# Recognising a mixed surface on small nuclear ribonucleoprotein G

A surface that mixes charged and nonpolar groups poses a chemical problem: a binder must cover the nonpolar parts while compensating the polar ones for the water they lose. The site on small nuclear ribonucleoprotein G was such a surface, formed by strands and adjoining loops, and the binder was an antibody Fv.

Target sequence: MSKAGAPDLKKYLDRQVFVQLNGSRKVYGVLRGYDIFLNIVLEDSIEEKVDGEKVKIGSVAIRGNSVIMIETLDKMT

Starting antibody: VH: QITLKESGPTLVKPTQTLTLTCTFSGFSLNNKHIKFSWIRQPPGKALEWLASIYAVDLKSYNPSLKSRLTVTKDTSKNQVVLTMTNMDPVDTATYYCARSYRSGMGYWGQGTLVTVSS VL: DIQMTQSPSSLSTSVGDRVTITCRASQDIDDDLAWYQQKPGKAPKLLIYDADKLYSGVASRFSGSGSGTDFTFTISSLQPEDVATYFCQQNYGSYPTFGQGTKLEIK

Computed backbone of the complex, before any changes:
């Protein structure tokens, strides 16, 4: 995701999302909170490691400066 | 051709645990947006969503039933499995496995009637 | 959770008539709504997704409209094979919920 402007995360609240982070890290979870700096709170989260391993990480707060992209999991196909 | 098929017992006694298997074919789990759902329909009543699982193993459960439900998948066997504990006669229903498409569910199994009776 | 209320609960009309069924959501669900047809002993069949988009292989006499809280499903010219129960379903909230259904019959 380009950082050209803050996305409107209100539509993603309480939805299952995919979050691409810096360093090729990937997190899936339910969006429970956010702020205008894209600091976000996810629940029931799973981290996908670079080797494809998926690890349950529970509730997490992610600093906005680490977020490259957010999308809903329900959007495709 | 994409297909889904439910299998498992058709008769369960009260307090027993129900295990249902959804076997799918015609696609692979290489897309993070693939989502399976278990839905039930008591005779003559509305559909009720039970649980969902994504290809990436993110799971969700009906909050009124969450303590009784577990959903898992086995990618090597093309299976999604629902376990529901402490069955009661009110749980008698046709149980469906479905795959999501946009706002809806585009593919459904034929359903399996599970009767809970002494 | 988000409640879906359908109207009417049953409908009897003639071949060739225009059929209209409505679904009301208890809160704004944008266009995250689907319509299904279900015949006795069969699984539901998806007809309309995203409120107004026709699913692949579905006859063009079926259509949907609406956004927000009020949604309409229409059969432009009822055919004998359209005798079924029709359900709406929302996908906006934390989990999907379904309308109670509208039973459609031919006079």
């Amino acid at each position: 995701m380009s950082k050209a402007g803050a996305p409107d995360l209100k539509k993603y609240l309480d939805r299952q999302v995919f979050v691409q982070l810096n360093g090729s890290r990937k997190v899936y979870g339910v969006l429970r909170g956010y702020d205008i700096f894209l600091n976000i709170v996810l629940e029931d989260s799973i981290e996908e490691k670079v080797d494809g391993e998926k690890v349950k990480i529970g509730s997490v707060a992610i600093r906005g400066n680490s977020v490259i992209m957010i999308e809903t999991l329900d959007k495709m196909t | 051709q994409i297909t889904l098929k439910e299998s498992g017992p058709t008769l369960v006694k009260p307090t027993q645990t129900l295990t249902l298997t959804c076997t799918f074919s015609g696609f692979s789990l290489n897309n993070k947006h693939i989502k399976f759902s278990w839905i039930r329909q008591p005779p003559g009543k509305a559909l009720e969503w039970l649980a969902s699982i994504y290809a990436v193993d993110l799971k969700s459960y009906n909050p009124s039933l969450k303590s009784r439900l577990t959903v898992t998948k086995d990618t090597s066997k093309n299976q999604v499995v629902l376990t529901m504990t402490n069955m009661d006669p009110v749980d008698t229903a046709t149980y469906y496995c479905a795959r999501s498409y946009r706002s809806g569910m585009g593919y459904w199994g034929q359903g399996t009637l599970v009767t809970v009776s002494s | 959770d988000i409640q879906m209320t359908q109207s009417p609960s049953s409908l009897s009309t003639s071949v060739g008539d225009r059929v209209t069924i409505t679904c009301r959501a208890s809160q704004d669900i944008d266009d995250d709504l689907a319509w299904y047809q279900q015949k006795p002993g069969k699984a539901p069949k998806l007809l309309i997704y995203d409120a107004d988009k026709l699913y692949s292989g579905v006859a063009s006499r079926f259509s949907g409209s609406g956004s927000g809280t009020d949604f309409t499903f229409t059969i432009s010219s009822l055919q004998p094979e359209d005798v079924a129960t029709y359900f709406c379903q929302q996908n906006y909230g934390s989990y999907p919920t379904f309308g109670q259904g509208t039973k459609l019959e031919i006079k």

Numbering runs sequentially along each chain, not by an antibody scheme. All structures and binding effects were computed rather than measured, and may be mistaken. Each round modified the template, the best design up to that point.

## Round 1: heavy-chain Y54→F

Heavy-chain Y54, in CDR-H2, lay against target Q16 and L73 and hydrogen-bonded to D74. With Y54→F applied, binding was predicted to be enhanced, and the variant became the template. The ring kept both packing partners without the hydrogen bond, suggesting that the hydroxyl had not repaid the cost of its desolvation.

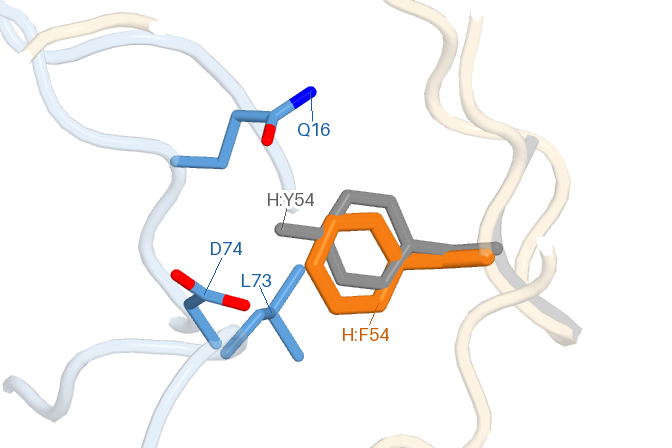
Heavy-chain Y54→F, with the old side chain gray, the new one orange, and target Q16, L73 and D74 blue. Throughout, dashed lines are the polar contacts of just the one model drawn; the description keeps to bonds found in a majority of the models.

## Round 2: heavy-chain F54→Q

Heavy-chain F54 rested on target Q16 and L73. Introduced into the template, F54→Q produced a large loss in predicted binding. Glutamine touched both and hydrogen-bonded to Q16, but heavy-chain H33 lost its hold on target L73. A flexible amide was probably a poor substitute for a rigid, nonpolar ring.

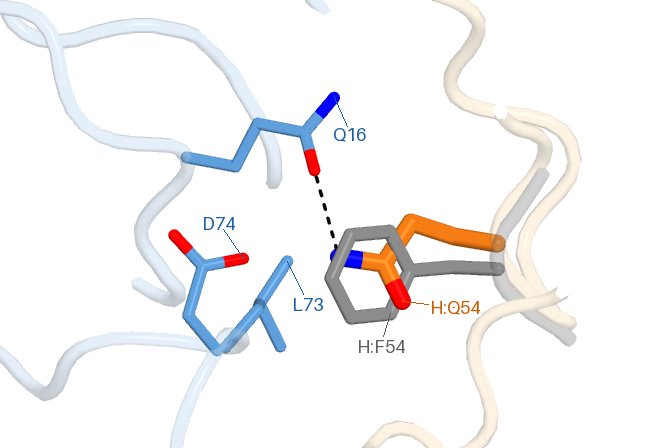
Heavy-chain F54→Q beside target Q16, L73 and D74.

## Round 3: heavy-chain K32→Q

In CDR-H1, heavy-chain K32 contacted target F18, Y28 and L73 and formed a salt bridge with E71. The K32→Q variant's computed affinity was roughly maintained, and the template stood. Glutamine met target Y28 and K54, while heavy-chain H33 released target L73 and heavy-chain R102 bonded to the target K75 backbone. The salt bridge appeared dispensable, or its loss was offset.

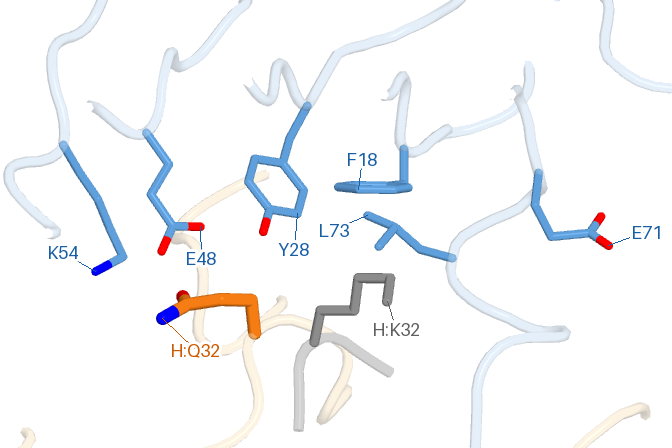
Heavy-chain K32→Q among target F18, Y28, K54, E71 and L73.

## Round 4: heavy-chain R102→N

Heavy-chain R102, in CDR-H3, only grazed target M76 and T77. With R102→N, modelled binding improved, and the replacement was carried forward. Asparagine settled against target K75 and M76 and hydrogen-bonded to the M76 backbone. A short, neutral side chain plausibly fitted this loop better and avoided repulsion from K75.

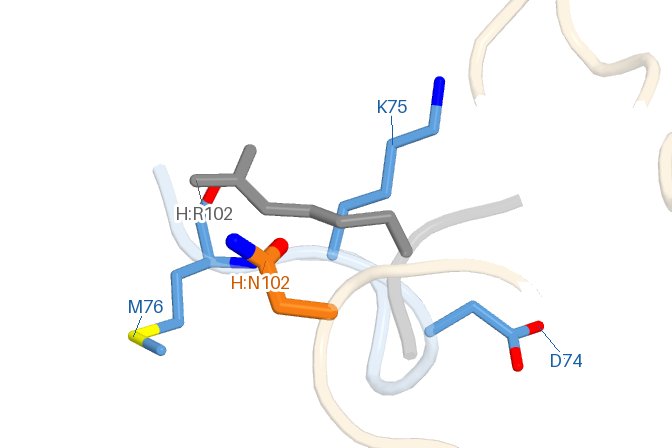
Heavy-chain R102→N near target D74, K75 and M76, with the old binder superimposed on the new pose.

## Round 5: heavy-chain K35→Y/F54→N/V56→D/S60→N

Heavy-chain K35 paired with target D74, and heavy-chain F54 covered target Q16, L73 and D74. Heavy-chain V56 met target Y28 and K54, while heavy-chain S60 skimmed target Q16. The predicted consequence of replacing all four was greatly weakened binding. No reliable pose emerged, so contacts could not explain the loss, nor could any single replacement be blamed.

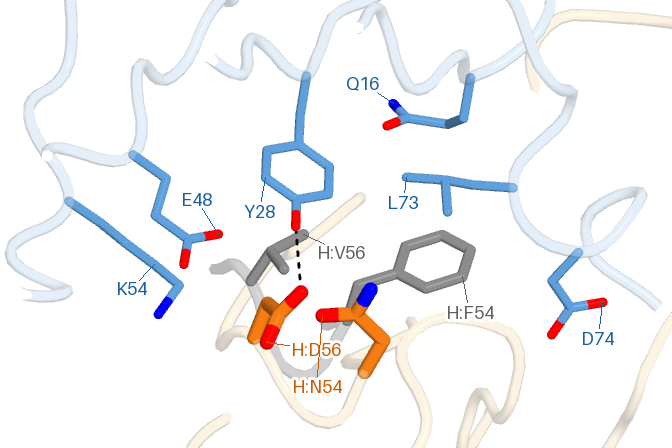
Heavy-chain V56→D/F54→N with target Q16, Y28, K54, L73 and D74.

## Round 6: heavy-chain M105→L

Heavy-chain M105, in CDR-H3, had no persistent contact with the target. Relative to the template, M105→L weakened the modelled association. Leucine also stayed clear, but the heavy-chain K59 backbone lost a hydrogen bond to target Q16. The effect was presumably indirect, perhaps through packing within the antibody.

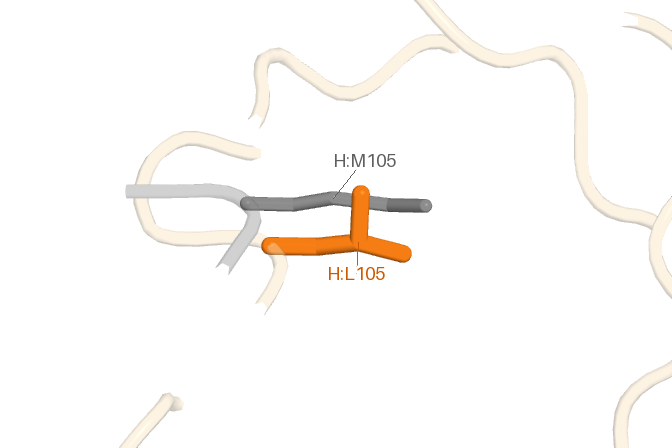
Heavy-chain M105→L, with no target residue near enough to show.

## Round 7: heavy-chain S28→G/F36→L and light-chain N91→S/P96→S

Of these CDR-H1 and CDR-L3 residues, only light-chain N91 reached the target, brushing R15 and D74. With all four replacements applied, binding was expected to be enhanced, and this became the template.

The new residues hardly engaged the target. Elsewhere, heavy-chain K32 gained packing with target E71, light-chain D30 paired with target R15, and light-chain Y92 bonded to the target L13 backbone, although hydrogen bonds to target Q16 and M76 disappeared. The loops may have resettled, but no replacement could be credited individually.

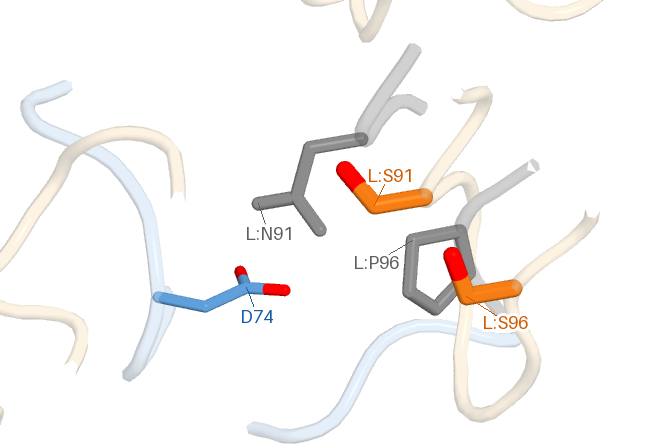
Light-chain N91→S/P96→S with target D74.

## Round 8: heavy-chain F54→L/L58→F/S103→M and light-chain D32→E

Heavy-chain F54 covered target Q16, L73 and D74, heavy-chain L58 met target Q16, G29 and I46, and heavy-chain S103 grazed target D74. Light-chain D32 paired with target R15 and K75. Introduced together, the replacements produced a large loss in computed binding.

The glutamate kept both salt bridges and the new phenylalanine spread further across the target, but the methionine found no partner and the leucine merely brushed target Q16. Losing the ring at heavy-chain position 54 was a plausible, unproven cause.

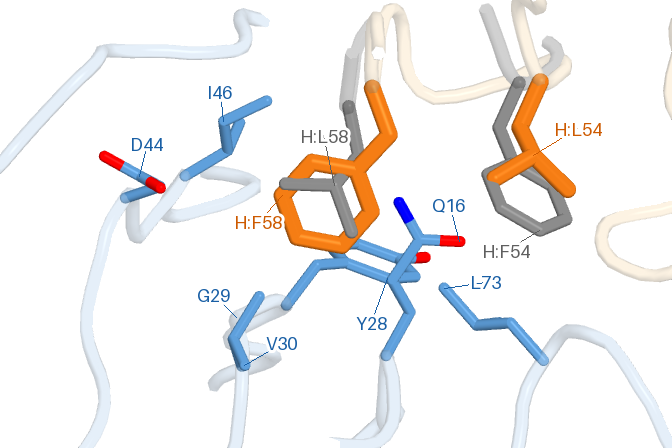
Heavy-chain L58→F/F54→L facing target Q16, Y28, G29, D44, I46 and L73.

## Round 9: heavy-chain S60→Y

Heavy-chain S60, in CDR-H2, scarcely reached target Q16. The S60→Y variant's predicted affinity decreased. Tyrosine lay against target Q16 and V30, while heavy-chain L58 and light-chain S94 lost their packing with that glutamine. The added bulk probably displaced useful neighbours.

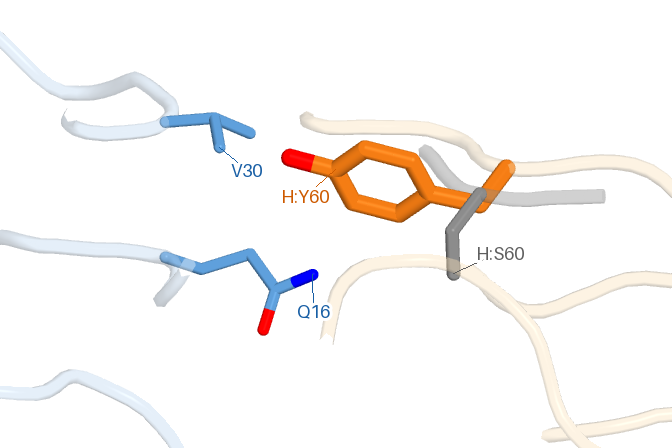
Heavy-chain S60→Y beside target Q16 and V30.

## Round 10: light-chain S94→T

Light-chain S94, in CDR-L3, rested against target Q16. With S94→T, modelled binding held about steady, and serine was retained. Threonine kept that contact and added target V30, so an extra methyl group seemed to fit without contributing much.

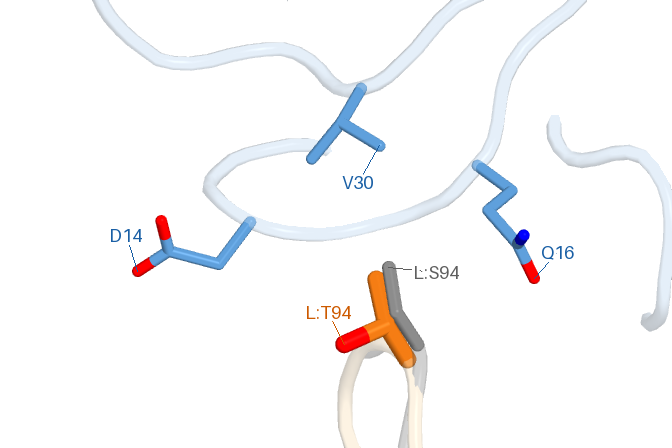
Light-chain S94→T near target D14, Q16 and V30.

## Round 11: light-chain G93→R

Light-chain G93 made only glancing contact with target D14, R15, Q16 and D74. The predicted consequence of G93→R was essentially preserved binding, and the template stood. Arginine formed a salt bridge with target D14 and bonded to the L13 backbone, while light-chain Y92 lost its contacts with target L13 and R15. Gains and losses apparently cancelled.

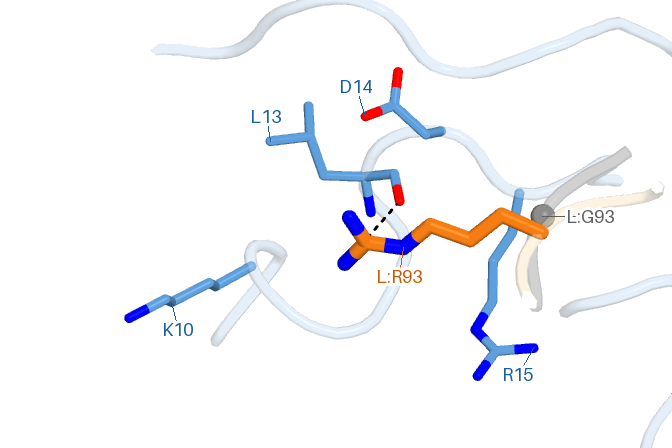
Light-chain G93→R with target K10, L13, D14 and R15.

## Round 12: heavy-chain N102→T

Heavy-chain N102 now leaned on target M76. Relative to the template, N102→T did not appreciably alter the computed association and was not adopted. Threonine touched target K75 and M76, consistent with either compact, neutral side chain serving here.

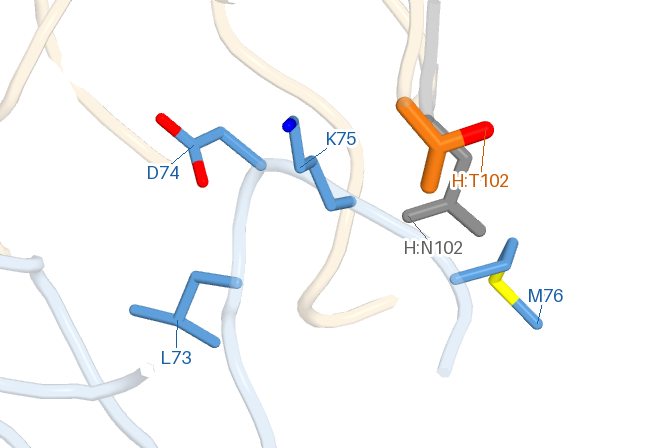
Heavy-chain N102→T beside target L73, D74, K75 and M76.

## Round 13: heavy-chain F54→R

Heavy-chain F54 still covered target Q16, L73 and D74. With F54→R applied, binding was predicted to be reduced. Arginine hydrogen-bonded to target Q16 and the L73 backbone and paired with D74, yet heavy-chain K32, H33 and N102 each lost packing. The new polar bonds probably could not pay for burying a charge and disturbing neighbours.

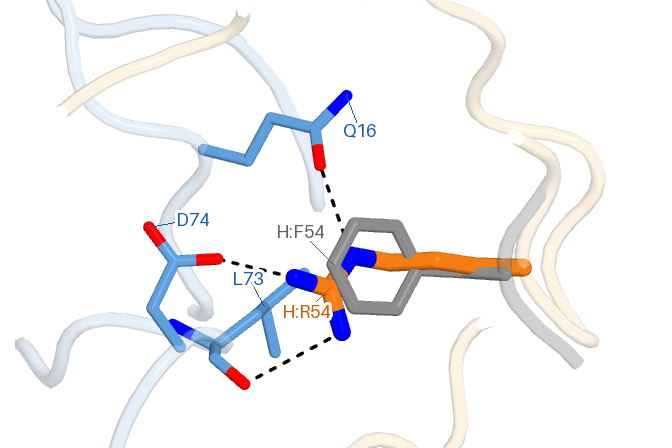
Heavy-chain F54→R against target Q16, L73 and D74.

## Round 14: heavy-chain F54→Y/N102→R and light-chain S91→N/G93→P

Heavy-chain F54 contacted target Q16, L73 and D74, and heavy-chain N102 met target M76, whereas light-chain S91 and G93 only skimmed the surface. Introduced into the template, three reversions and a proline produced a large loss in predicted binding.

Tyrosine and arginine bonded to the target backbone at D74 and K75, respectively, and proline touched target D14. However, light-chain D30 and Y92 lost their bonds to target R15 and L13. Undoing earlier gains probably contributed, with the proline's share unknown.

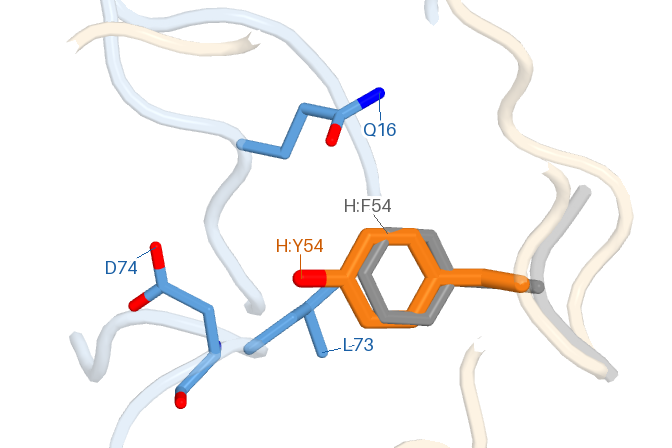
Heavy-chain F54→Y with target Q16, L73 and D74.

## Round 15: heavy-chain F54→W

The heavy-chain F54 ring sat against target Q16, L73 and D74. The F54→W variant's modelled affinity decreased. Tryptophan kept these partners and hydrogen-bonded to Q16. Heavy-chain contacts with target K75 and M76 grew, but light-chain Y92 and S94 lost theirs with target L13 and Q16. The larger ring may have shifted the interface at the light chain's expense.

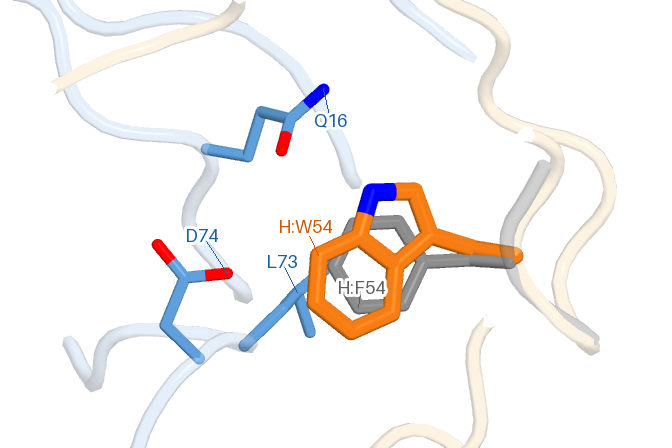
Heavy-chain F54→W beside target Q16, L73 and D74.

## The resulting antibody

The best design was the template from round 7, carrying heavy-chain S28→G/F36→L/Y54→F/R102→N and light-chain N91→S/P96→S. Its predicted binding was far better than that of the starting antibody, and its interface was modelled with confidence.

Final sequence: VH: QITLKESGPTLVKPTQTLTLTCTFSGFGLNNKHIKLSWIRQPPGKALEWLASIFAVDLKSYNPSLKSRLTVTKDTSKNQVVLTMTNMDPVDTATYYCARSYNSGMGYWGQGTLVTVSS VL: DIQMTQSPSSLSTSVGDRVTITCRASQDIDDDLAWYQQKPGKAPKLLIYDADKLYSGVASRFSGSGSGTDFTFTISSLQPEDVATYFCQQSYGSYSTFGQGTKLEIK

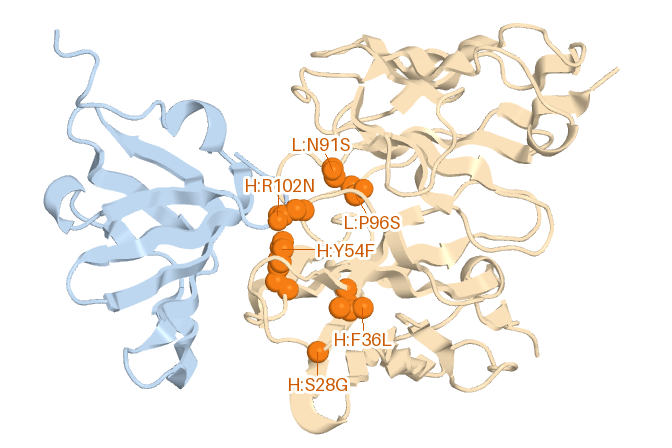
The final complex, with the target pale blue, the binder pale orange, and side chains that differ from the start as orange spheres.

## What the target asked of a binder

The predictions favored phenylalanine at heavy-chain position 54, against target Q16, L73 and D74. Tyrosine, glutamine, arginine and tryptophan all added hydrogen bonds there, yet fared worse. At heavy-chain position 102, beside target K75 and M76, they favored compact, neutral asparagine or threonine over arginine.

Around these positions, heavy-chain K32, V56 and L58 covered the target's strands, heavy-chain H33 held target E71 and L73, and heavy-chain K35 paired with target D74. Acidic light-chain D30, D31 and D32 complemented target R15 and K75, while light-chain Y92 engaged target L13 and R15. Most of these were never varied alone, so their roles rested on modelled contacts.

Heavy-chain position 32 and light-chain positions 93 and 94 tolerated the single replacements tried, without benefit. The predictions disfavored a bulky ring at heavy-chain position 60, leucine in place of heavy-chain M105, and, more generally, gave no reward for a side chain that added contacts by displacing its neighbours.